The target is L-rhamnose mutarotase from the Terrabacteria group: MQRILSRTRLRAGREHEYDQTHATIPPELAERLRGAGVANWSIWRDGQDLVHLIEVEDYRAMRRSLADDPVNAAWQDVINPLLEADDDYSGNDDGVPLVWTLEGQA

The starting binder is an antibody Fv, numbered sequentially along each chain: VH: QVQLVQSGAEVKKPGASVKVSCKASGYTFKEHAINWMRQAPGQGLEWMGWILPRTGATKYADKFQGRVTFTLDTSISTAYMELSRLRSDDTAVYYCARNDGRMGAFDYWGQGTLVTVSS VL: DVVMTQSPLSLPVTLGQPASISCRSSQSLDFVPGVTFLHWYLQKPGQSPQLLIYKVSNRFSGVPDRFSGSGSGTDFTLKISRVEAEDVGVYYCMQNLHYPITFGQGTKLEIK

Here is the predicted structure of the unmutated complex.
Amino acid sequence: MQRILSRTRLRAGREHEYDQTHATIPPELAERLRGAGVANWSIWRDGQDLVHLIEVEDYRAMRRSLADDPVNAAWQDVINPLLEADDDYSGNDDGVPLVWTLEGQA
Amino acid sequence: QVQLVQSGAEVKKPGASVKVSCKASGYTFKEHAINWMRQAPGQGLEWMGWILPRTGATKYADKFQGRVTFTLDTSISTAYMELSRLRSDDTAVYYCARNDGRMGAFDYWGQGTLVTVSS
Amino acid sequence: DVVMTQSPLSLPVTLGQPASISCRSSQSLDFVPGVTFLHWYLQKPGQSPQLLIYKVSNRFSGVPDRFSGSGSGTDFTLKISRVEAEDVGVYYCMQNLHYPITFGQGTKLEIK
């Protein structure tokens, strides 16, 4: 199980619209996330900055499998217009580097 | 120019396994899921699952879970479907089809492979 | 499983006349506003299926404009404005919003 931190950024003035749009997601998309090995996905918003904490079996594989999923593609067409740059489903990174965890210390 | 070419017809006995190939050309193989369907004689279409060439990830319809395996040889742009412990009601034409993520539909299909299971 | 029910199952049509095929799903196929995961395929005699219409109303490349699709929610219709001899075959609706992906039983279109 991996714990991945990722960041996205909203276009200026889109904060309220994002909160409303992403307050819930369609249940069919939630099933796709679980099927891709996502155990949990939390999003915090600080102004225009979005911070994602993703608990997933294999982050790169999850990103790549969802890139080809038409249900995820349809959701990205709803969300990406609110972002400065489209969310990256290439599977070519491991998110923000982890420096330290308390639980990682014996 | 997108083309999916499947292996030839097969005759099998109950209890055996069959492996059908689906060779893709005319596009970047890793960019599209391959779905597998079957069609029993005189009947409609039944979805069996998909494989993602990008990752090797699979989804199987529950009905086939434990009997079907999808694999790839990406060096020759080929997907495979293997169905084990064959029964007479597995007699069907088996199709591969390419999924297009933007259309959300199966835009190109293989020609089909008749698998006949008889005792 | 989402059941896809087509009507009629057999559709004899006079050449040059319109044809209409109904597809109903047991669950809504609407995902987000403006996006519905309902598709139509034609299987001509002796051939594999071919895509006609994706996401309710979008014609696939090379599909003549005499084919049109409409509907939302659970009720969908494929129309052919003037049937031609090359339109003979079995028409299937398909949904891929809910797993497992499911097809209608098929509608066999014939020239009478």

The site is mostly helical and draws on two stretches of the target, P26 to A36 and A61 to V78. Nonpolar residues such as L29, P70, V71 and W75 share it with the charged E28, R32, R64, D68 and D77. In the starting design, light-chain F31, V32 and F37 in CDR-L1 cover the nonpolar patch, while light-chain N96 to Y99 in CDR-L3 meet target E28 and R32. Heavy-chain L52, R54 and T55 in CDR-H2 lie against target R64, S65 and D68. All structures and binding effects here are computed, not measured, and may be mistaken.

Round 1 changes L to F at light-chain position 97, in CDR-L3, and is predicted to impair binding severely. The leucine rests against target E28, and its backbone hydrogen-bonds to target R32. With phenylalanine the complex cannot be modelled reliably, so a poor fit for the rigid ring is only an inference.

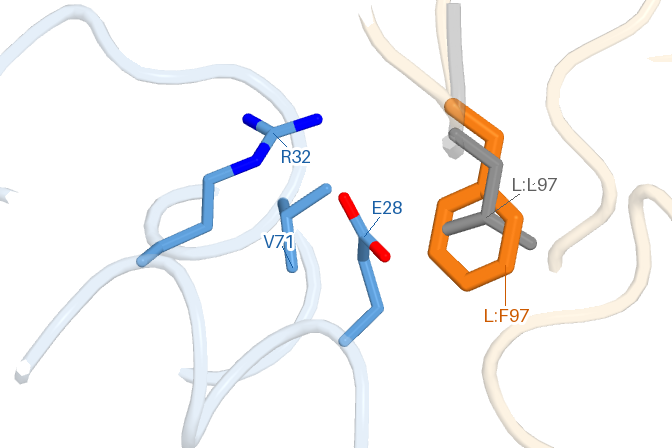
Light-chain L to F at position 97, with the old side chain in gray, the new one in orange and target E28, R32 and V71 in blue. Throughout, dashed lines are the polar contacts of just the one model drawn; some don't hold up in repeat predictions, and the text doesn't count them.

Round 2 tries L to T at light-chain position 97, and predicted affinity is far lower than for the starting design. No dependable binding mode emerges. Threonine is shorter and more polar, and may be unable to reproduce leucine's packing against target E28.

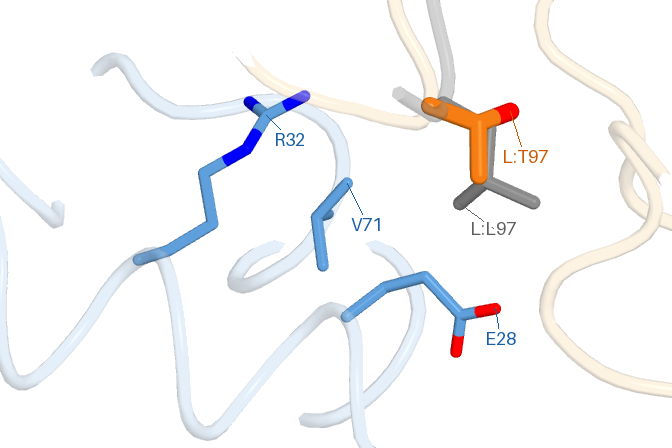
Light-chain L to T at position 97, beside target E28, R32 and V71.

In round 3, L to Y at light-chain position 97 is predicted to be strongly deleterious. The antibody's placement is again uncertain, which suggests that a hydroxyl does not make a ring any more suitable beside target E28 and R32. The starting design remains the current lead.

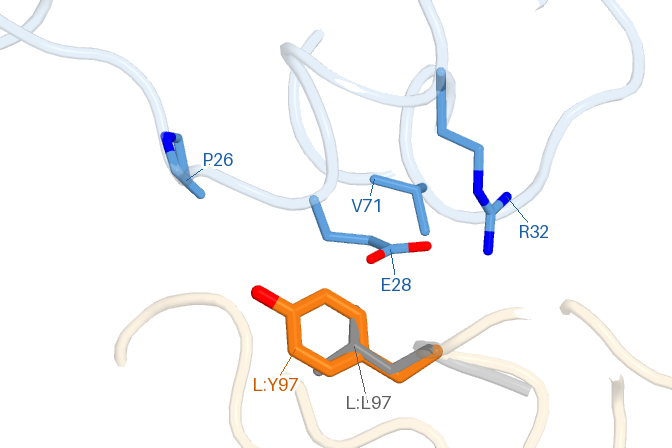
Light-chain L to Y at position 97, with target P26, E28, R32 and V71.

Round 4 changes A to K at heavy-chain position 57, in CDR-H2, and is predicted to improve binding greatly. Alanine has no consistent contact with the target, whereas lysine hydrogen-bonds to the backbone of target G35. Its length probably lets the amine reach a carbonyl near the end of that helix. Elsewhere, light-chain F31 picks up a contact with target E28. This variant becomes the current lead.

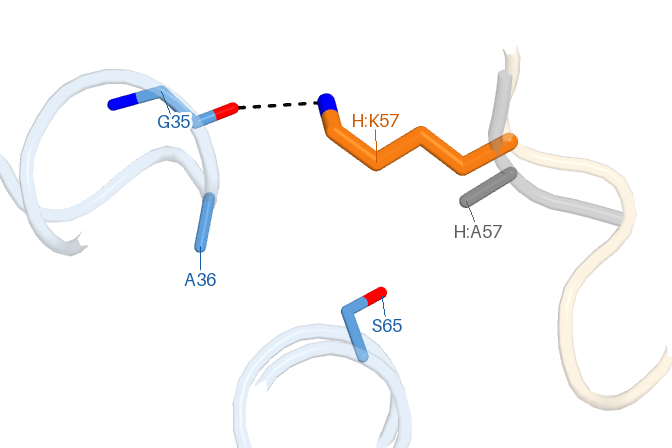
Heavy-chain A to K at position 57, with target G35, A36 and S65.

Round 5, N to W at heavy-chain position 99 in CDR-H3, underperforms the current lead in silico by a wide margin. The asparagine only grazes target D68 and P70, and the tryptophan variant yields no trustworthy complex. The indole may be too large for the available space, and the substitution is dropped.

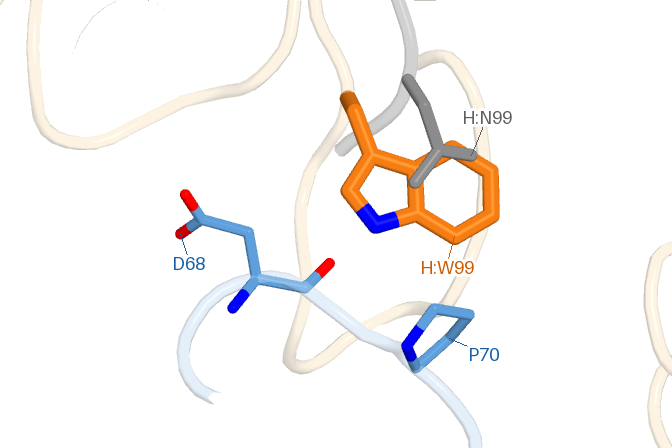
Heavy-chain N to W at position 99, near target D68 and P70.

With T to W at heavy-chain position 55 in round 6, predicted affinity is much lower. Both side chains lie against target R64, but their CDR-H2 neighbours fare differently. Heavy-chain R54 loses its packing against target R64 and its salt bridge to D68, while heavy-chain K57 trades its hydrogen bond to target G35 for contact with S65. The bulky ring appears to keep its own contact at the expense of the loop's polar interactions, and the current lead stands.

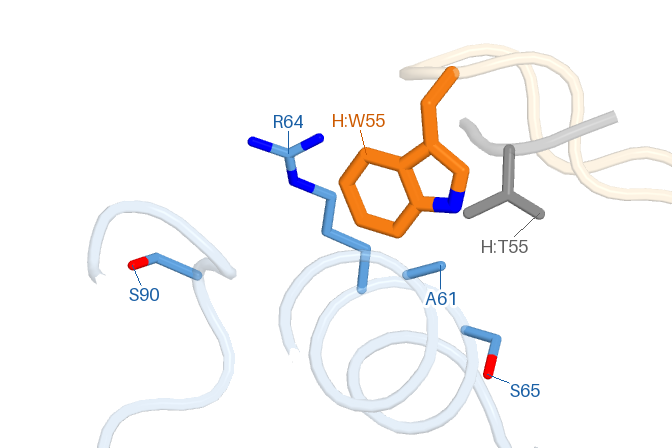
Heavy-chain T to W at position 55, with target A61, R64, S65 and S90.

Round 7 substitutes L to Q at heavy-chain position 52, also in CDR-H2, and is predicted to be neutral. Glutamine preserves leucine's packing against target S65 and adds a hydrogen bond to that residue's backbone. The cost of stripping water from the amide may cancel the value of the bond. Leucine is retained.

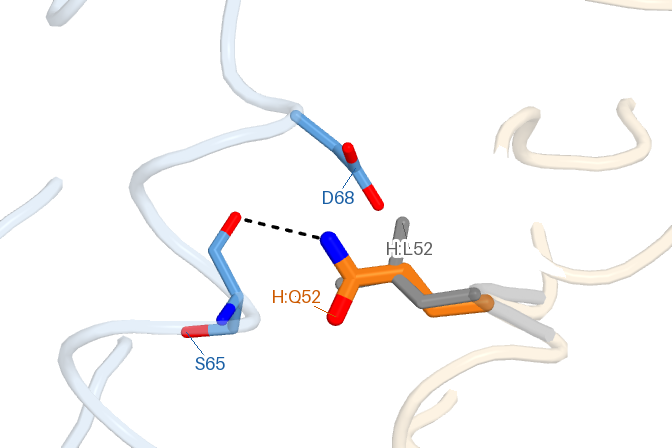
Heavy-chain L to Q at position 52, beside target S65 and D68.

Round 8 repeats L to F at light-chain position 97, now alongside heavy-chain K57, and is predicted to impair binding sharply. Where leucine engages target E28 and R32, phenylalanine again leaves the binding mode unresolved. The heavy-chain lysine apparently cannot compensate, and the current lead is unchanged.

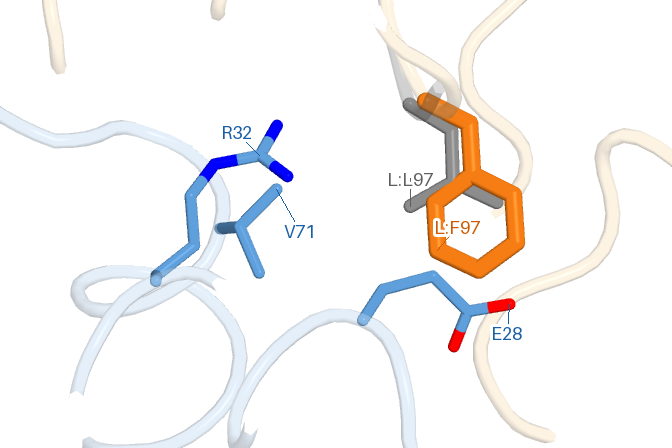
Light-chain L to F at position 97, overlaid on the earlier design's pose with target E28, R32 and V71.

In round 9, T to V at heavy-chain position 55 is predicted to be beneficial. Valine keeps the contact with target R64 and also touches S65. It has nearly the shape of threonine, with a methyl in place of the hydroxyl, so it plausibly adds nonpolar packing without the disturbance seen with tryptophan. It joins heavy-chain K57 in the current lead.

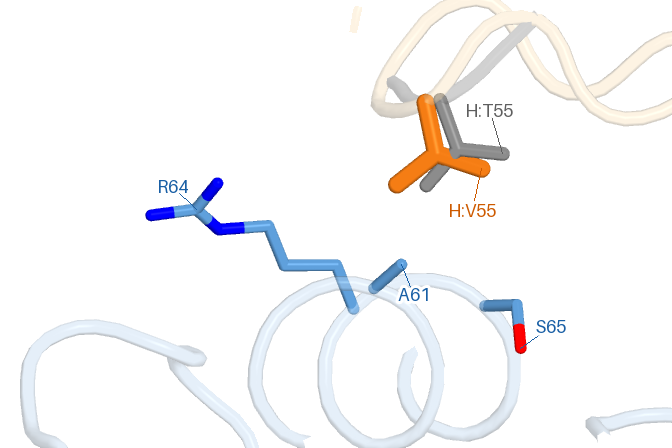
Heavy-chain T to V at position 55, with target A61, R64 and S65.

Round 10 changes Y to K at light-chain position 99, in CDR-L3, and predicted affinity is lower. Tyrosine lies against target R32, while lysine finds no lasting partner. An aromatic ring offers arginine a broad surface, whereas a flexible cation may be repelled by it. The tyrosine stays.

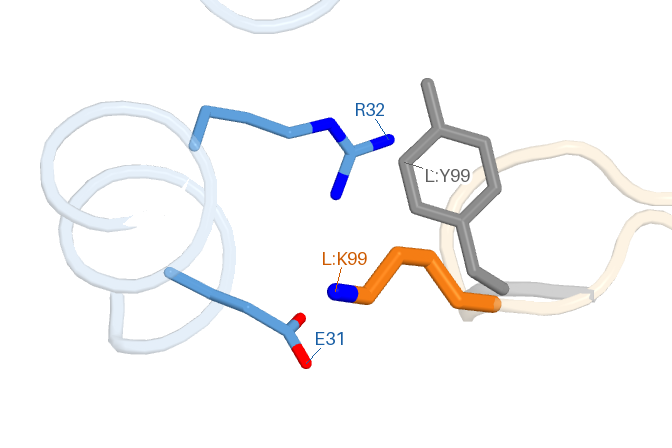
Light-chain Y to K at position 99, near target E31 and R32.

Round 11, K to A at heavy-chain position 57, underperforms the current lead in silico. Restoring alanine removes the hydrogen bond to the backbone of target G35 and puts nothing in its place. The loss is less pronounced than the gain in round 4, but both comparisons favor lysine, which is kept.

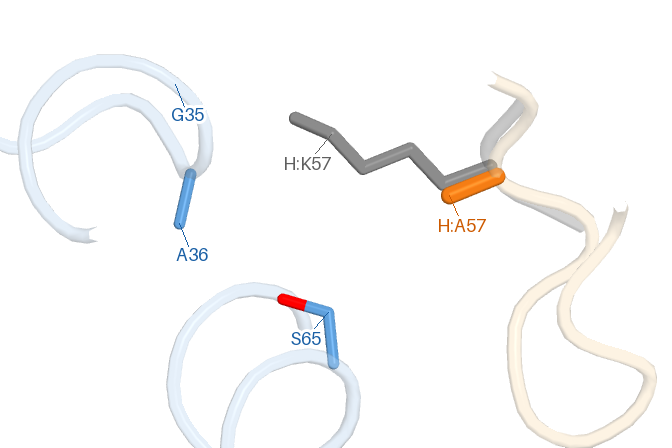
Heavy-chain K to A at position 57, with target G35, A36 and S65.

In round 12, R to L at heavy-chain position 102, in CDR-H3, is predicted to be highly deleterious. In the current lead this arginine forms a salt bridge with target D77. Leucine, shorter and uncharged, makes no stable contact. The lost charge pair is the likely cause, and arginine remains.

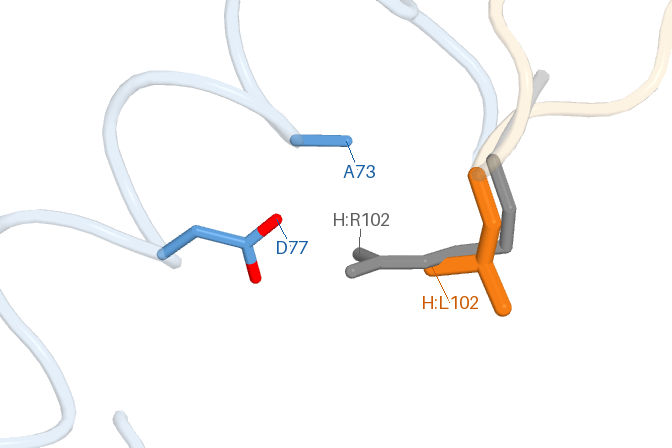
Heavy-chain R to L at position 102, beside target A73 and D77.

Round 13 changes F to T at light-chain position 31, in CDR-L1, and is predicted to impair binding drastically. The phenylalanine spans both stretches of the site, touching target P26, E28, L29, V71, A74 and W75. The threonine variant cannot be placed with any certainty and is set aside. A small polar side chain presumably leaves this largely hydrophobic surface uncovered.

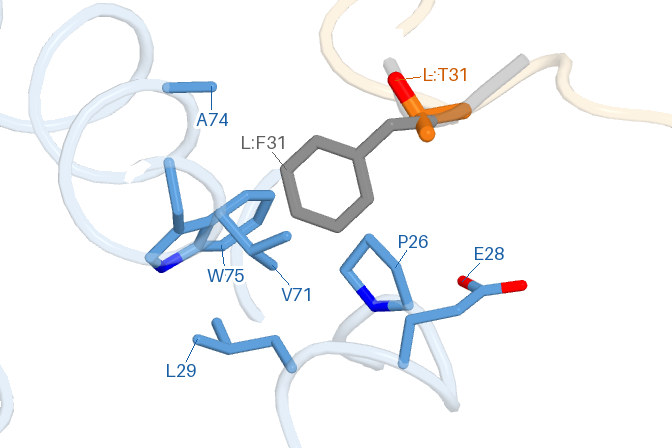
Light-chain F to T at position 31, overlaid on the earlier design's pose with target P26, E28, L29, V71, A74 and W75.

With L to V at light-chain position 97 in round 14, predicted affinity is far lower. There is no reliable complex to show what becomes of the contacts with target E28 and R32. Since valine fares poorly along with threonine and both aromatics, leucine's length and branching seem to matter beyond hydrophobicity alone. The current lead keeps it.

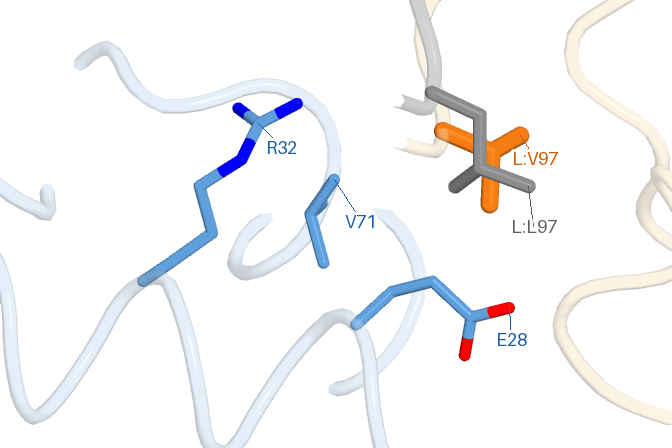
Light-chain L to V at position 97, with target E28, R32 and V71.

Round 15, N to L at heavy-chain position 99, outperforms the current lead in silico. Asparagine's glancing approach to target D68 and P70 gives way to definite packing against P70. A medium aliphatic side chain probably complements the proline ring in a space too tight for tryptophan. The substitution is carried forward.

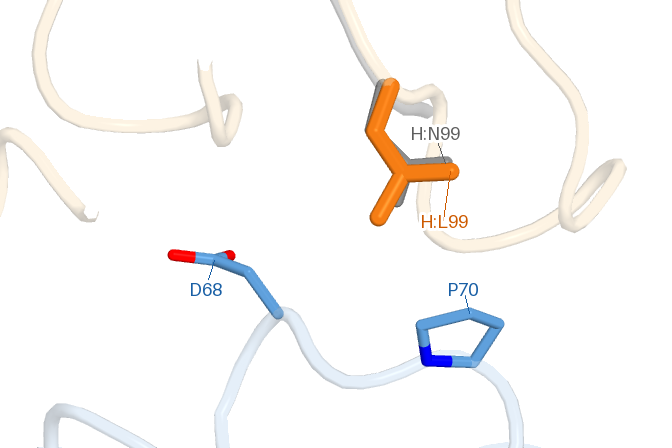
Heavy-chain N to L at position 99, near target D68 and P70.

In round 16, E to D at heavy-chain position 31, in CDR-H1, is predicted to be neutral. Either acid merely brushes target D68, so shortening the side chain while keeping its charge seems to alter little. Glutamate is retained.

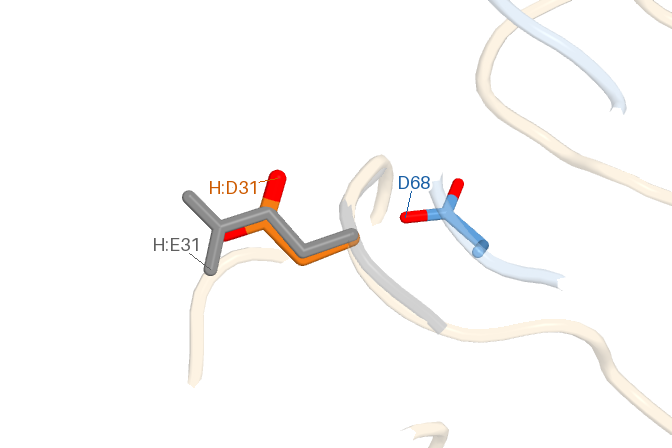
Heavy-chain E to D at position 31, beside target D68.

The best design overall carries three heavy-chain substitutions: T to V at position 55, A to K at position 57 and N to L at position 99. Its predicted affinity is far higher than that of the starting design, and its interface is modelled with confidence.

Its sequence is: VH: QVQLVQSGAEVKKPGASVKVSCKASGYTFKEHAINWMRQAPGQGLEWMGWILPRVGKTKYADKFQGRVTFTLDTSISTAYMELSRLRSDDTAVYYCARLDGRMGAFDYWGQGTLVTVSS VL: DVVMTQSPLSLPVTLGQPASISCRSSQSLDFVPGVTFLHWYLQKPGQSPQLLIYKVSNRFSGVPDRFSGSGSGTDFTLKISRVEAEDVGVYYCMQNLHYPITFGQGTKLEIK

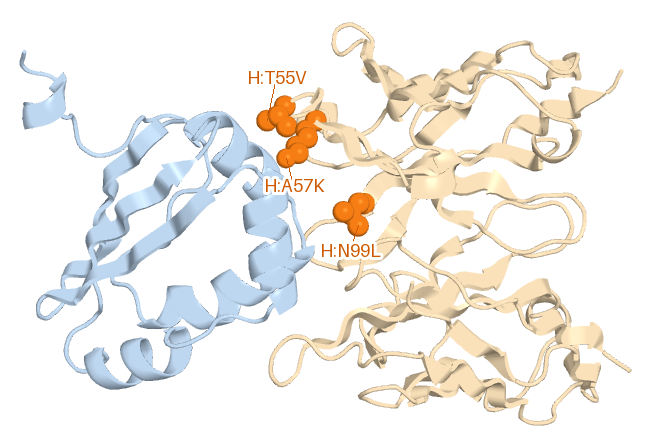
The whole final complex, with the target in pale blue, the binder in pale orange and the side chains that differ from the start as orange spheres.

For this target, the predictions favor a light chain with phenylalanine at position 31 over the nonpolar patch, leucine at 97 against target E28, and tyrosine at 99 against target R32. In the heavy chain, they favor long basic side chains at 57 and 102, reaching the target's G35 backbone and D77 respectively. Modest aliphatic residues suit the packing positions: valine at heavy-chain 55 against target R64 and S65, and leucine at heavy-chain 99 against target P70. Heavy-chain R54 and light-chain V32, F37, N96 and H98 also contact the target, but their contributions are untested. Heavy-chain position 52 tolerates glutamine and position 31 aspartate, without predicted gain.

The predictions argue against tryptophan at heavy-chain 55 or 99, and against replacing the basic residues at heavy-chain 57 and 102 with shorter nonpolar ones. In the light chain, they disfavor a small polar residue at 31, aromatic or beta-branched residues at 97, and lysine at 99.